# Mutating a minibinder against a DinB family protein

The target is a DinB family protein from Flavobacteriales.

Target sequence: MVRSTEGERMYGLFEDLYAGTPWLGVNIMSNLRTITASKAAARPLENCNTIWEIVHHMIRWRENVLKRVQDNVLETPQHNYIQEVVDTSLEAWQATLEELKNNQSDWKSFLESVTEQDLHKMYEPNRQDYYKHIHGILQHDAYHLGQIILLLKFV

Starting binder: SLEEIEELLEIVEEFYQGFEDYLDNPDKKDDFVDLLDRYDKENPEDEVVKFLVASLKKAIKYFEKGDDDAADIALMFLEGLIDVLQDFIDANN

Backbone model:
């Protein structure tokens, strides 16, 4: 099976948003690595998610979508993976960032080997192909990066 | 302040609509760049506005080279900003 050039292009965008040098001028890790656990847990805008809750939500959806595009059918989460963070220690924050790093590594491995045939496979529960799922998680990262950047002005 | 958040929301919504209008009709490029330049000039100390103006000008360049994903990324980033700003306003009105 020949590796997809579209998969390589999407990987490049995905890595740029994560820790690279995107045209956007910001990336996820450069912003997350500079904040403390207390700032990540802070709720500066009432009734808005914290940065930590957003990062958890991103990781869980990244895990879910990766499993979908690896031929698994999953139940829809009942609360959109939004969970209050109970342990707000530095060690817990570092563990959250390590989870994101490991998830990124898993995505890299998948995208480096994905084929054009893989991209056309269908995830039957929502009748969207794998390409749309991968593009969707890229857009999801961009959406939440905007939210993280704004929340950082208030912590 | 709530007033500052409301003003920022208005700006970001205009950037979103202006960029979307440009994507639908590239002849509107000069109108969109003029919009970006006006807000940049009117808000010389606002780091968010300055950042968005610079980023959207780059998004134009990437879109014109055929990078439709740069356009999608820019719109989603703006939508994330809009949703946080709107949620805060809704909670405080």
């Amino acid at each position: 099976m020949v590796r997809s050039t579209e998969g390589e292009r999407m990987y490049g965008l995905f890595e740029d948003l994560y820790a690279g040098t995107p045209w956007l001028g910001v990336n996820i890790m450069s912003n997350l690595r500079t904040i403390t656990a207390s700032k990540a847990a802070a709720r500066p805008l009432e009734n808005c998610n914290t940065i930590w809750e957003i990062v958890h939500h991103m990781i869980r959806w990244r895990e879910n979508v990766l499993k979908r595009v690896q031929d698994n059918v999953l139940e829809t989460p009942q609360h959109n993976y939004i969970q209050e963070v109970v342990d707000t220690s530095l060690e817990a924050w570092q563990a959250t960032l390590e989870e994101l790093k490991n998830n990124q590594s898993d995505w890299k491995s998948f995208l480096e080997s994905v084929t054009e045939q893989d991209l056309h496979k269908m995830y039957e529960p929502n009748r969207q192909d794998y390409y749309k799922h991968i593009h969707g998680i890229l857009q999801h990262d961009a959406y939440h990066l905007g939210q993280i950047i704004l929340l950082l002005k208030f912590v | 302040s709530l007033e500052e958040i409301e003003e920022l929301l208005e700006i970001v919504e205009e950037f979103y609509q202006g960029f979307e209008d440009y994507l639908d009709n590239p002849d509107k490029k000069d109108d969109f760049v003029d919009l970006l330049d006006r807000y940049d000039k009117e808000n010389p100390e606002d780091e968010v506005v300055k950042f968005l103006v610079a980023s959207l000008k780059k998004a134009i360049k990437y879109f014109e080279k055929g990078d439709d994903d740069a356009a999608d990324i820019a719109l989603m980033f703006l939508e994330g900003l809009i949703d946080v700003l709107q949620d805060f306003i809704d909670a405080n009105n």

All structures and effects on binding described here are computed predictions, plausible but not measured.

## Asp69Asn and Gly80Leu

With Asp69Asn and Gly80Leu, interaction with the target is predicted to be strongly disfavoured. Both sit in the binder's fourth helix. Asp69, though near the target's like-charged Glu6, forms a salt bridge to its Arg9 and a hydrogen bond to its His135. Neutral asparagine keeps neither. Leu80 adds bulk but only grazes target Ala142, and the binder shifts, losing packing against target Tyr143. Either mutation could be responsible.

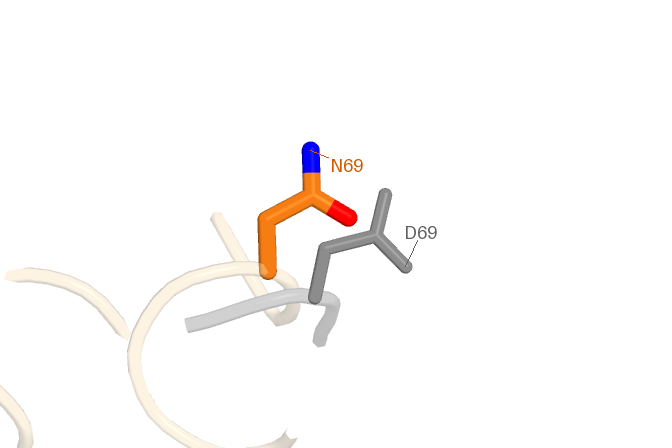
Asp69Asn, with the old binder laid onto the new pose: old side chain gray, new one orange, and target residues, blue elsewhere, too distant to draw. Here and below, any dashes link polar atoms that lie close in one sampled model; the text goes by what most predictions agree on, which may be fewer bonds.

## Ala59Leu and Phe88Met

If the binder takes on Ala59Leu and Phe88Met, its complex is expected to form about as readily as before. In helix 3, leucine rests on target Trp23 just as alanine does. In helix 4, flexible methionine keeps the contact with target Leu45 and also reaches Phe154. Other contacts come and go, perhaps cancelling out, and the parent sequence stays.

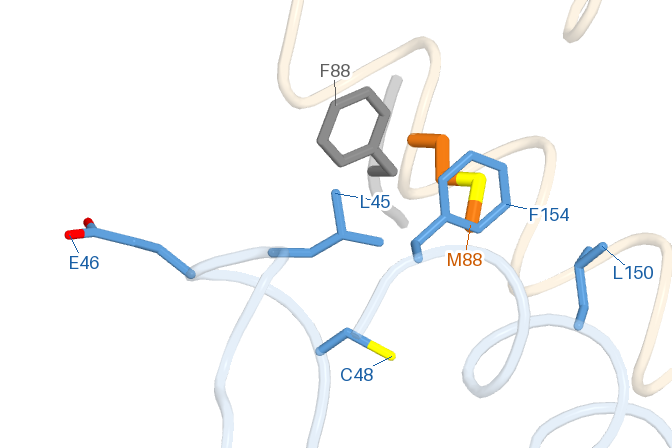
Phe88Met beside target Leu45, Leu150 and Phe154.

## Ser55Leu and Asp83Phe

With Ser55Leu and Asp83Phe in place, predicted engagement is far worse than for the parent sequence. Ser55, in helix 3, hydrogen-bonds to the backbone of target Leu24, and Asp83, in helix 4, to target Tyr143. Neither hydrophobic replacement can supply those bonds, which may be why this mutant cannot be placed reliably on the target.

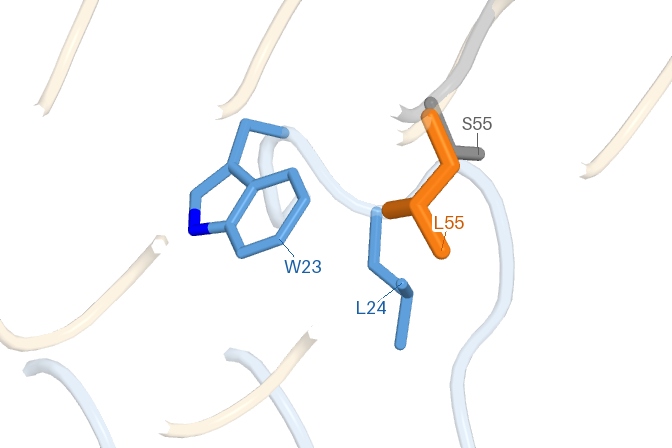
Ser55Leu laid onto the parent's pose, with target Trp23 and Leu24.

## Val84Trp and Asp87Arg

Introducing Val84Trp and Asp87Arg into helix 4 lowers the predicted affinity. Valine sits against target Gln147 and Leu150, and the larger tryptophan also reaches Leu45, Leu151 and Phe154. Where Asp87 only brushes target Cys48, arginine packs against it and adds a backbone hydrogen bond with target Asn47. The binder's Ile5 and Ala91 lose their contacts, but with so much gained, the decline has no clear explanation.

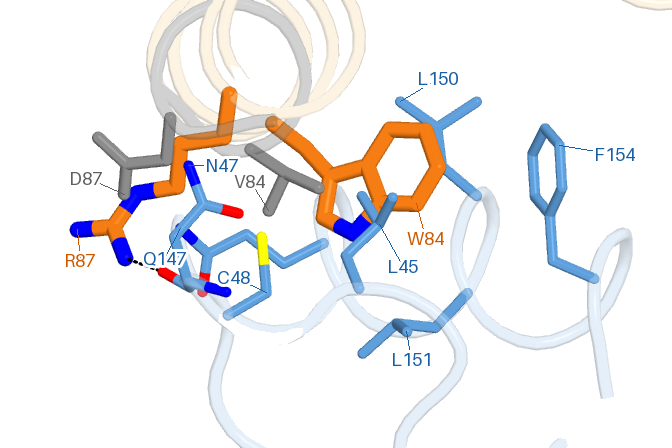
Val84Trp and Asp87Arg among target Leu45, Asn47, Cys48, Leu150 and Phe154.

## Ala70Val and Gly80Pro

In the mutant carrying Ala70Val and Gly80Pro, the computed interaction is disfavoured. The binder adopts a different pose, with position 70 leaving target Trp23 for Lys153 and Phe154. Gly80 lightly touches target Tyr143 and Gln147, whereas proline finds no lasting partner. Proline disrupts helical hydrogen bonding and may distort helix 4, though its effect is not isolated here.

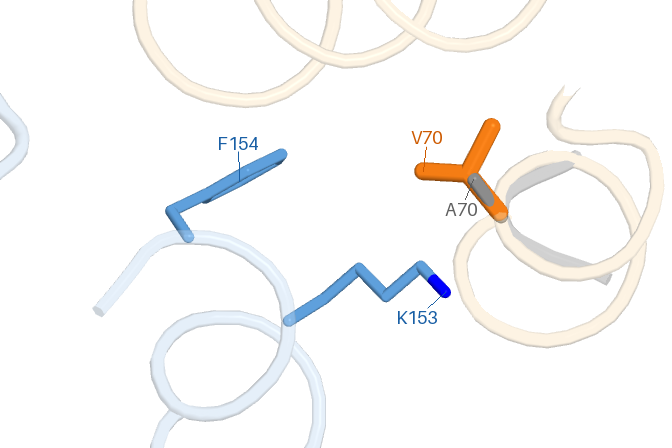
Ala70Val near target Lys153 and Phe154, with the old binder laid onto the new pose.

## Ala59Phe and Val84Tyr

After Ala59Phe and Val84Tyr, the complex is predicted to form about as readily as the parent's. Phe59 stays against target Trp23 and adds a hydrogen bond between their backbones. Tyr84 keeps valine's contacts, extends to target Leu45, Cys48 and Leu151, and bonds to the backbone of target Asn49. The binder's Phe51 and Lys58 swap some partners, possibly offsetting these gains. Neither mutation is kept.

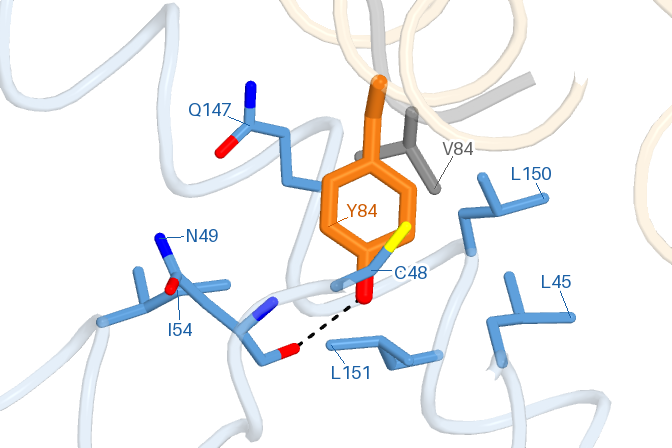
Val84Tyr with target Leu45, Cys48, Asn49, Gln147 and Leu151.

## Lys58Met and Met76Tyr

Carrying Lys58Met and Met76Tyr, the binder is expected to engage the target far worse than the parent sequence does. In the parent, Lys58 of helix 3 lies along target Trp23, and Met76 of helix 4 meets target Gln139 and Tyr143. The mutant has no trustworthy pose. A rigid ring may be too bulky at 76, but losing the lysine could also matter.

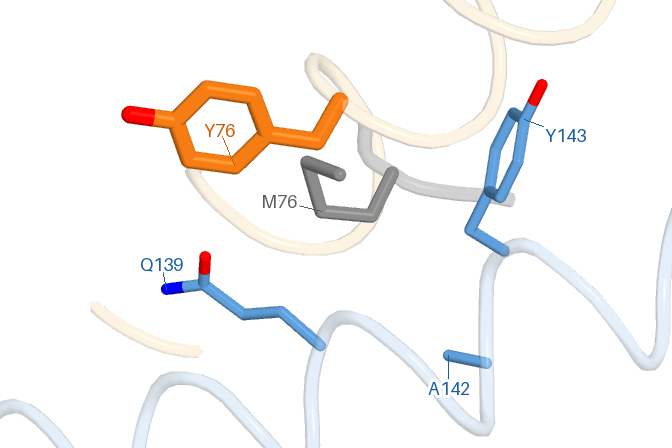
Met76Tyr with target Gln139, Ala142 and Tyr143.

## Val48Pro and Phe77Leu

Introducing Val48Pro and Phe77Leu sharply reduces modelled affinity. From helix 4, the broad Phe77 ring spans target Leu24, Leu145, Gly146 and Ile149, while leucine reaches only Gly146. Proline gives up valine's contact with target Lys153 and may disturb helix 3, where Phe51 also loses packing. An underfilled hydrophobic patch is a plausible contributor.

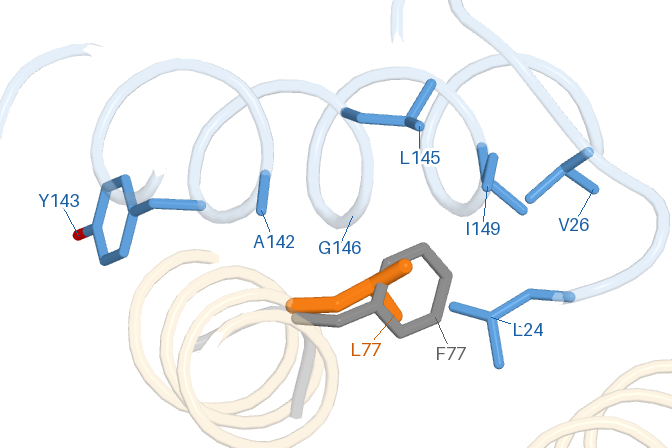
Phe77Leu facing target Leu24, Leu145, Gly146 and Ile149.

## Ser55Leu and Ala91Thr

With Ser55Leu and Ala91Thr, binding is predicted to be heavily disfavoured. No dependable pose emerges, so the fate of the contact between position 91, late in helix 4, and target Asn47 is unknown. Both Ser55Leu mutants behave alike, suggesting that serine's hydrogen bond to the target's Leu24 backbone matters.

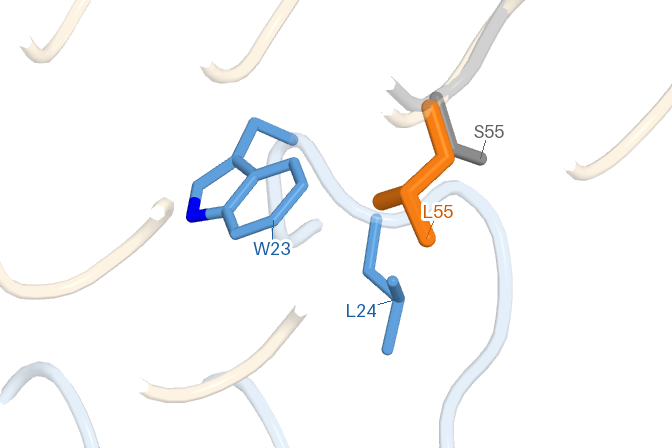
Ser55Leu beside target Trp23 and Leu24, overlaid on the parent's pose.

## Tyr62Ile and Met76Ala

If the binder undergoes Tyr62Ile and Met76Ala, its complex is expected to form more readily. The smaller side chains keep the same partners: Ile62, in helix 3, touches target Trp23, and Ala76 touches target Gln139 and Tyr143. Along helix 4, Asp72 gains target Gln139, Val84 gains target Leu151, and Asp87 makes a backbone hydrogen bond with target Asn47, which Ala91 releases. Less bulk may let the helix settle better, though neither mutation can be credited alone. This mutant becomes the parent sequence.

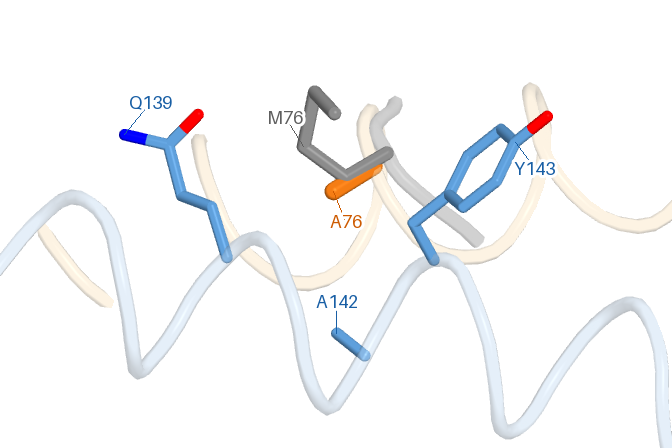
Met76Ala against target Gln139, Ala142 and Tyr143.

## Gly80Gln and Val84Gly

With Gly80Gln and Val84Gly in place, modelled engagement is worse than for the new parent sequence. Glycine loses valine's packing against target Gln147, Leu150 and Leu151, and may loosen the helix. The binder sits differently, with Gln80 only skimming target Leu24, away from the target's Tyr143, Gly146 and Gln147.

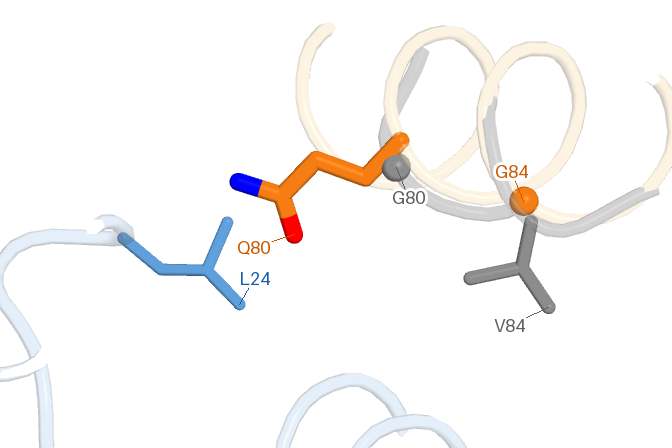
Val84Gly and Gly80Gln with target Leu24, the old binder laid onto the new pose.

## Asp83Ile and Asp87Val

Introducing Asp83Ile and Asp87Val decreases computed affinity. Ile83 lies against target Tyr143 and Gln147, and Val87 against target Leu45 and Asn47, but the hydrogen bonds to Tyr143 and Asn47 disappear. Hydrophobic packing seems a poor substitute on this partly polar surface.

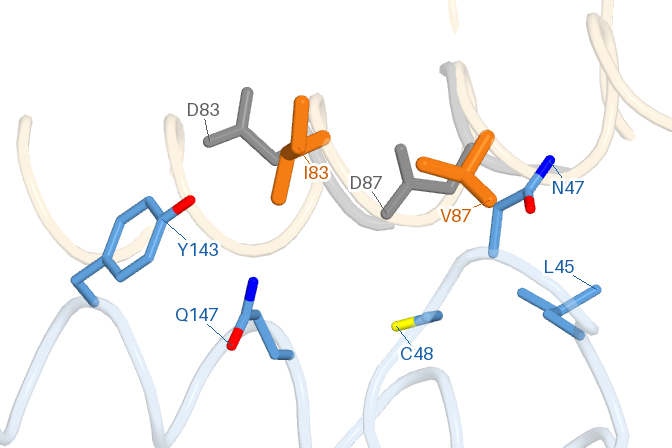
Asp87Val and Asp83Ile with target Leu45, Asn47, Tyr143 and Gln147.

## Phe51Arg and Ala74Leu

For the mutant with Phe51Arg and Ala74Leu, the predicted interaction is strongly disfavoured. Phe51 covers the target's loop at Leu24, Gly25 and Val26, a nonpolar stretch with little to offer a charge, and arginine makes no stable contact. Neither does Leu74, in helix 4, whose bulk may explain why neighbouring Ile73 loses target Trp23.

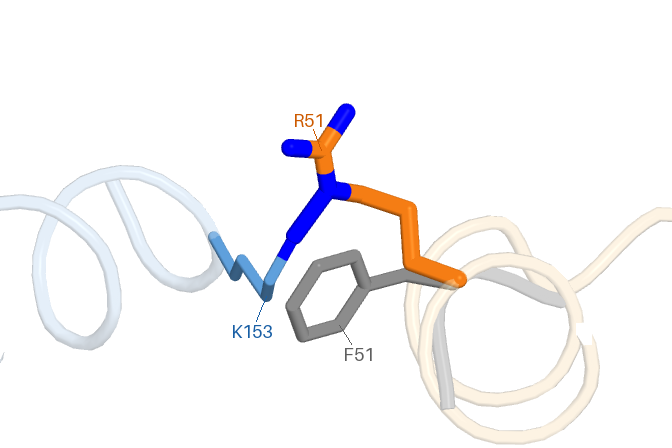
Phe51Arg with target Lys153, the old binder laid onto the new pose.

## Val48Glu and Gly80Thr

After Val48Glu and Gly80Thr, the complex is predicted to form far less readily. Glutamate could in principle pair with valine's partner, target Lys153, but the pose changes and it merely grazes target Tyr143. Thr80 holds no contact. Every Gly80 replacement comes with a displaced binder, hinting that a side chain does not fit there.

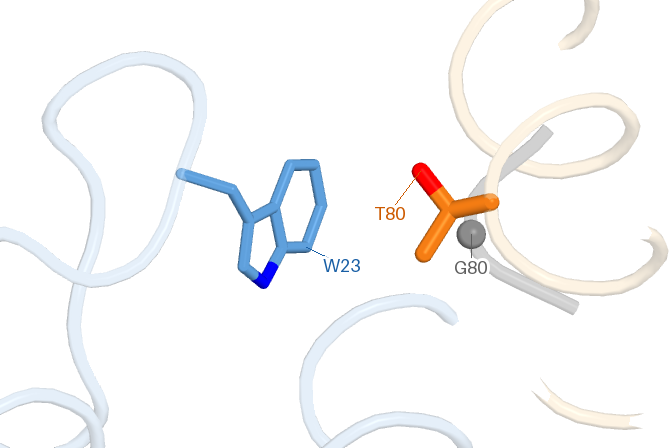
Gly80Thr with target Trp23, the old binder laid onto the new pose.

## Phe51Leu and Asp87Lys

With Phe51Leu and Asp87Lys, the binder is expected to engage the target better than the parent sequence does. Leu51 releases target Leu24 but still offers a nonpolar surface to Gly25 and Val26. Lys87 keeps the backbone hydrogen bond with target Asn47, and its longer chain reaches Cys48. The binder's Asp83 switches its hydrogen bond from target Tyr143 to Gln147. Which change helps is unclear, and both mutations pass into the parent sequence.

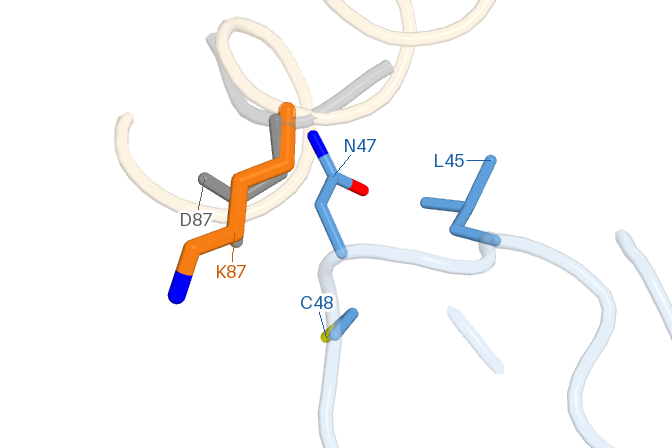
Asp87Lys beside target Leu45, Asn47 and Cys48.

## Asp72Leu and Phe88Met

Introducing Asp72Leu and Phe88Met into helix 4 leaves predicted affinity about unchanged. Leu72 loses a hydrogen bond to target His135 but still packs against it and Gln139, so that bond seems dispensable. Met88 retains target Leu45 and Phe154, although the binder's Ile5 loses the latter. The parent sequence stays.

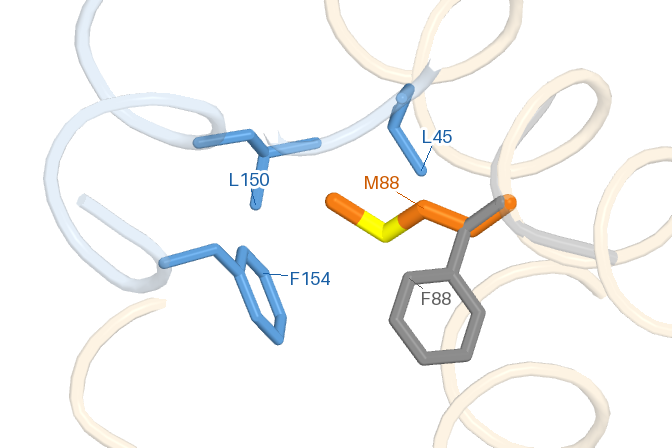
Phe88Met with target Leu45, Leu150 and Phe154.

## What this target wants from a binder

The best design carries Phe51Leu, Tyr62Ile, Met76Ala and Asp87Lys, and is predicted to bind far better than the starting binder.

Final sequence: SLEEIEELLEIVEEFYQGFEDYLDNPDKKDDFVDLLDRYDKENPEDEVVKLLVASLKKAIKIFEKGDDDAADIALAFLEGLIDVLQKFIDANN

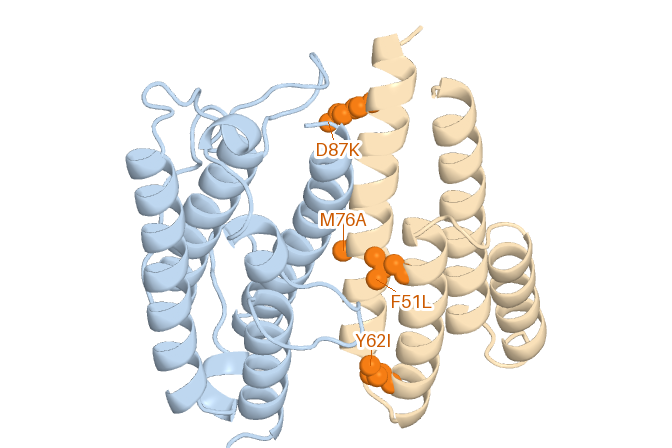
The final complex, with the target pale blue, the binder pale orange and the mutated side chains as orange spheres.

The predictions favour a binder whose fourth helix lies closely along the target from His135 to Phe154, while binder positions 58, 59, 62, 70, 73 and 74 surround target Trp23. Because the mutations come in pairs, preferences at single positions are inferences.

On the binder, the favoured pattern is small residues at 76 and 80, a broad aromatic ring at 77, and hydrophobic side chains at 48, 51, 62, 84 and 88. The polar contacts that appear worth keeping are Ser55 to the target's Leu24 backbone, Asp69 to its Arg9, and Asp83 to its Tyr143 or Gln147. Lysine suits 87, although the arginine mutant cautions against crediting charge alone. Positions 59 and 72 appear tolerant.

The predictions argue against replacing Gly80, putting proline in the contact helices, adding charge at 48 or 51, or making 55 and 83 hydrophobic. Large rings at 84 add contacts without a predicted gain in the pairs tried, so fit seems to matter more than bulk.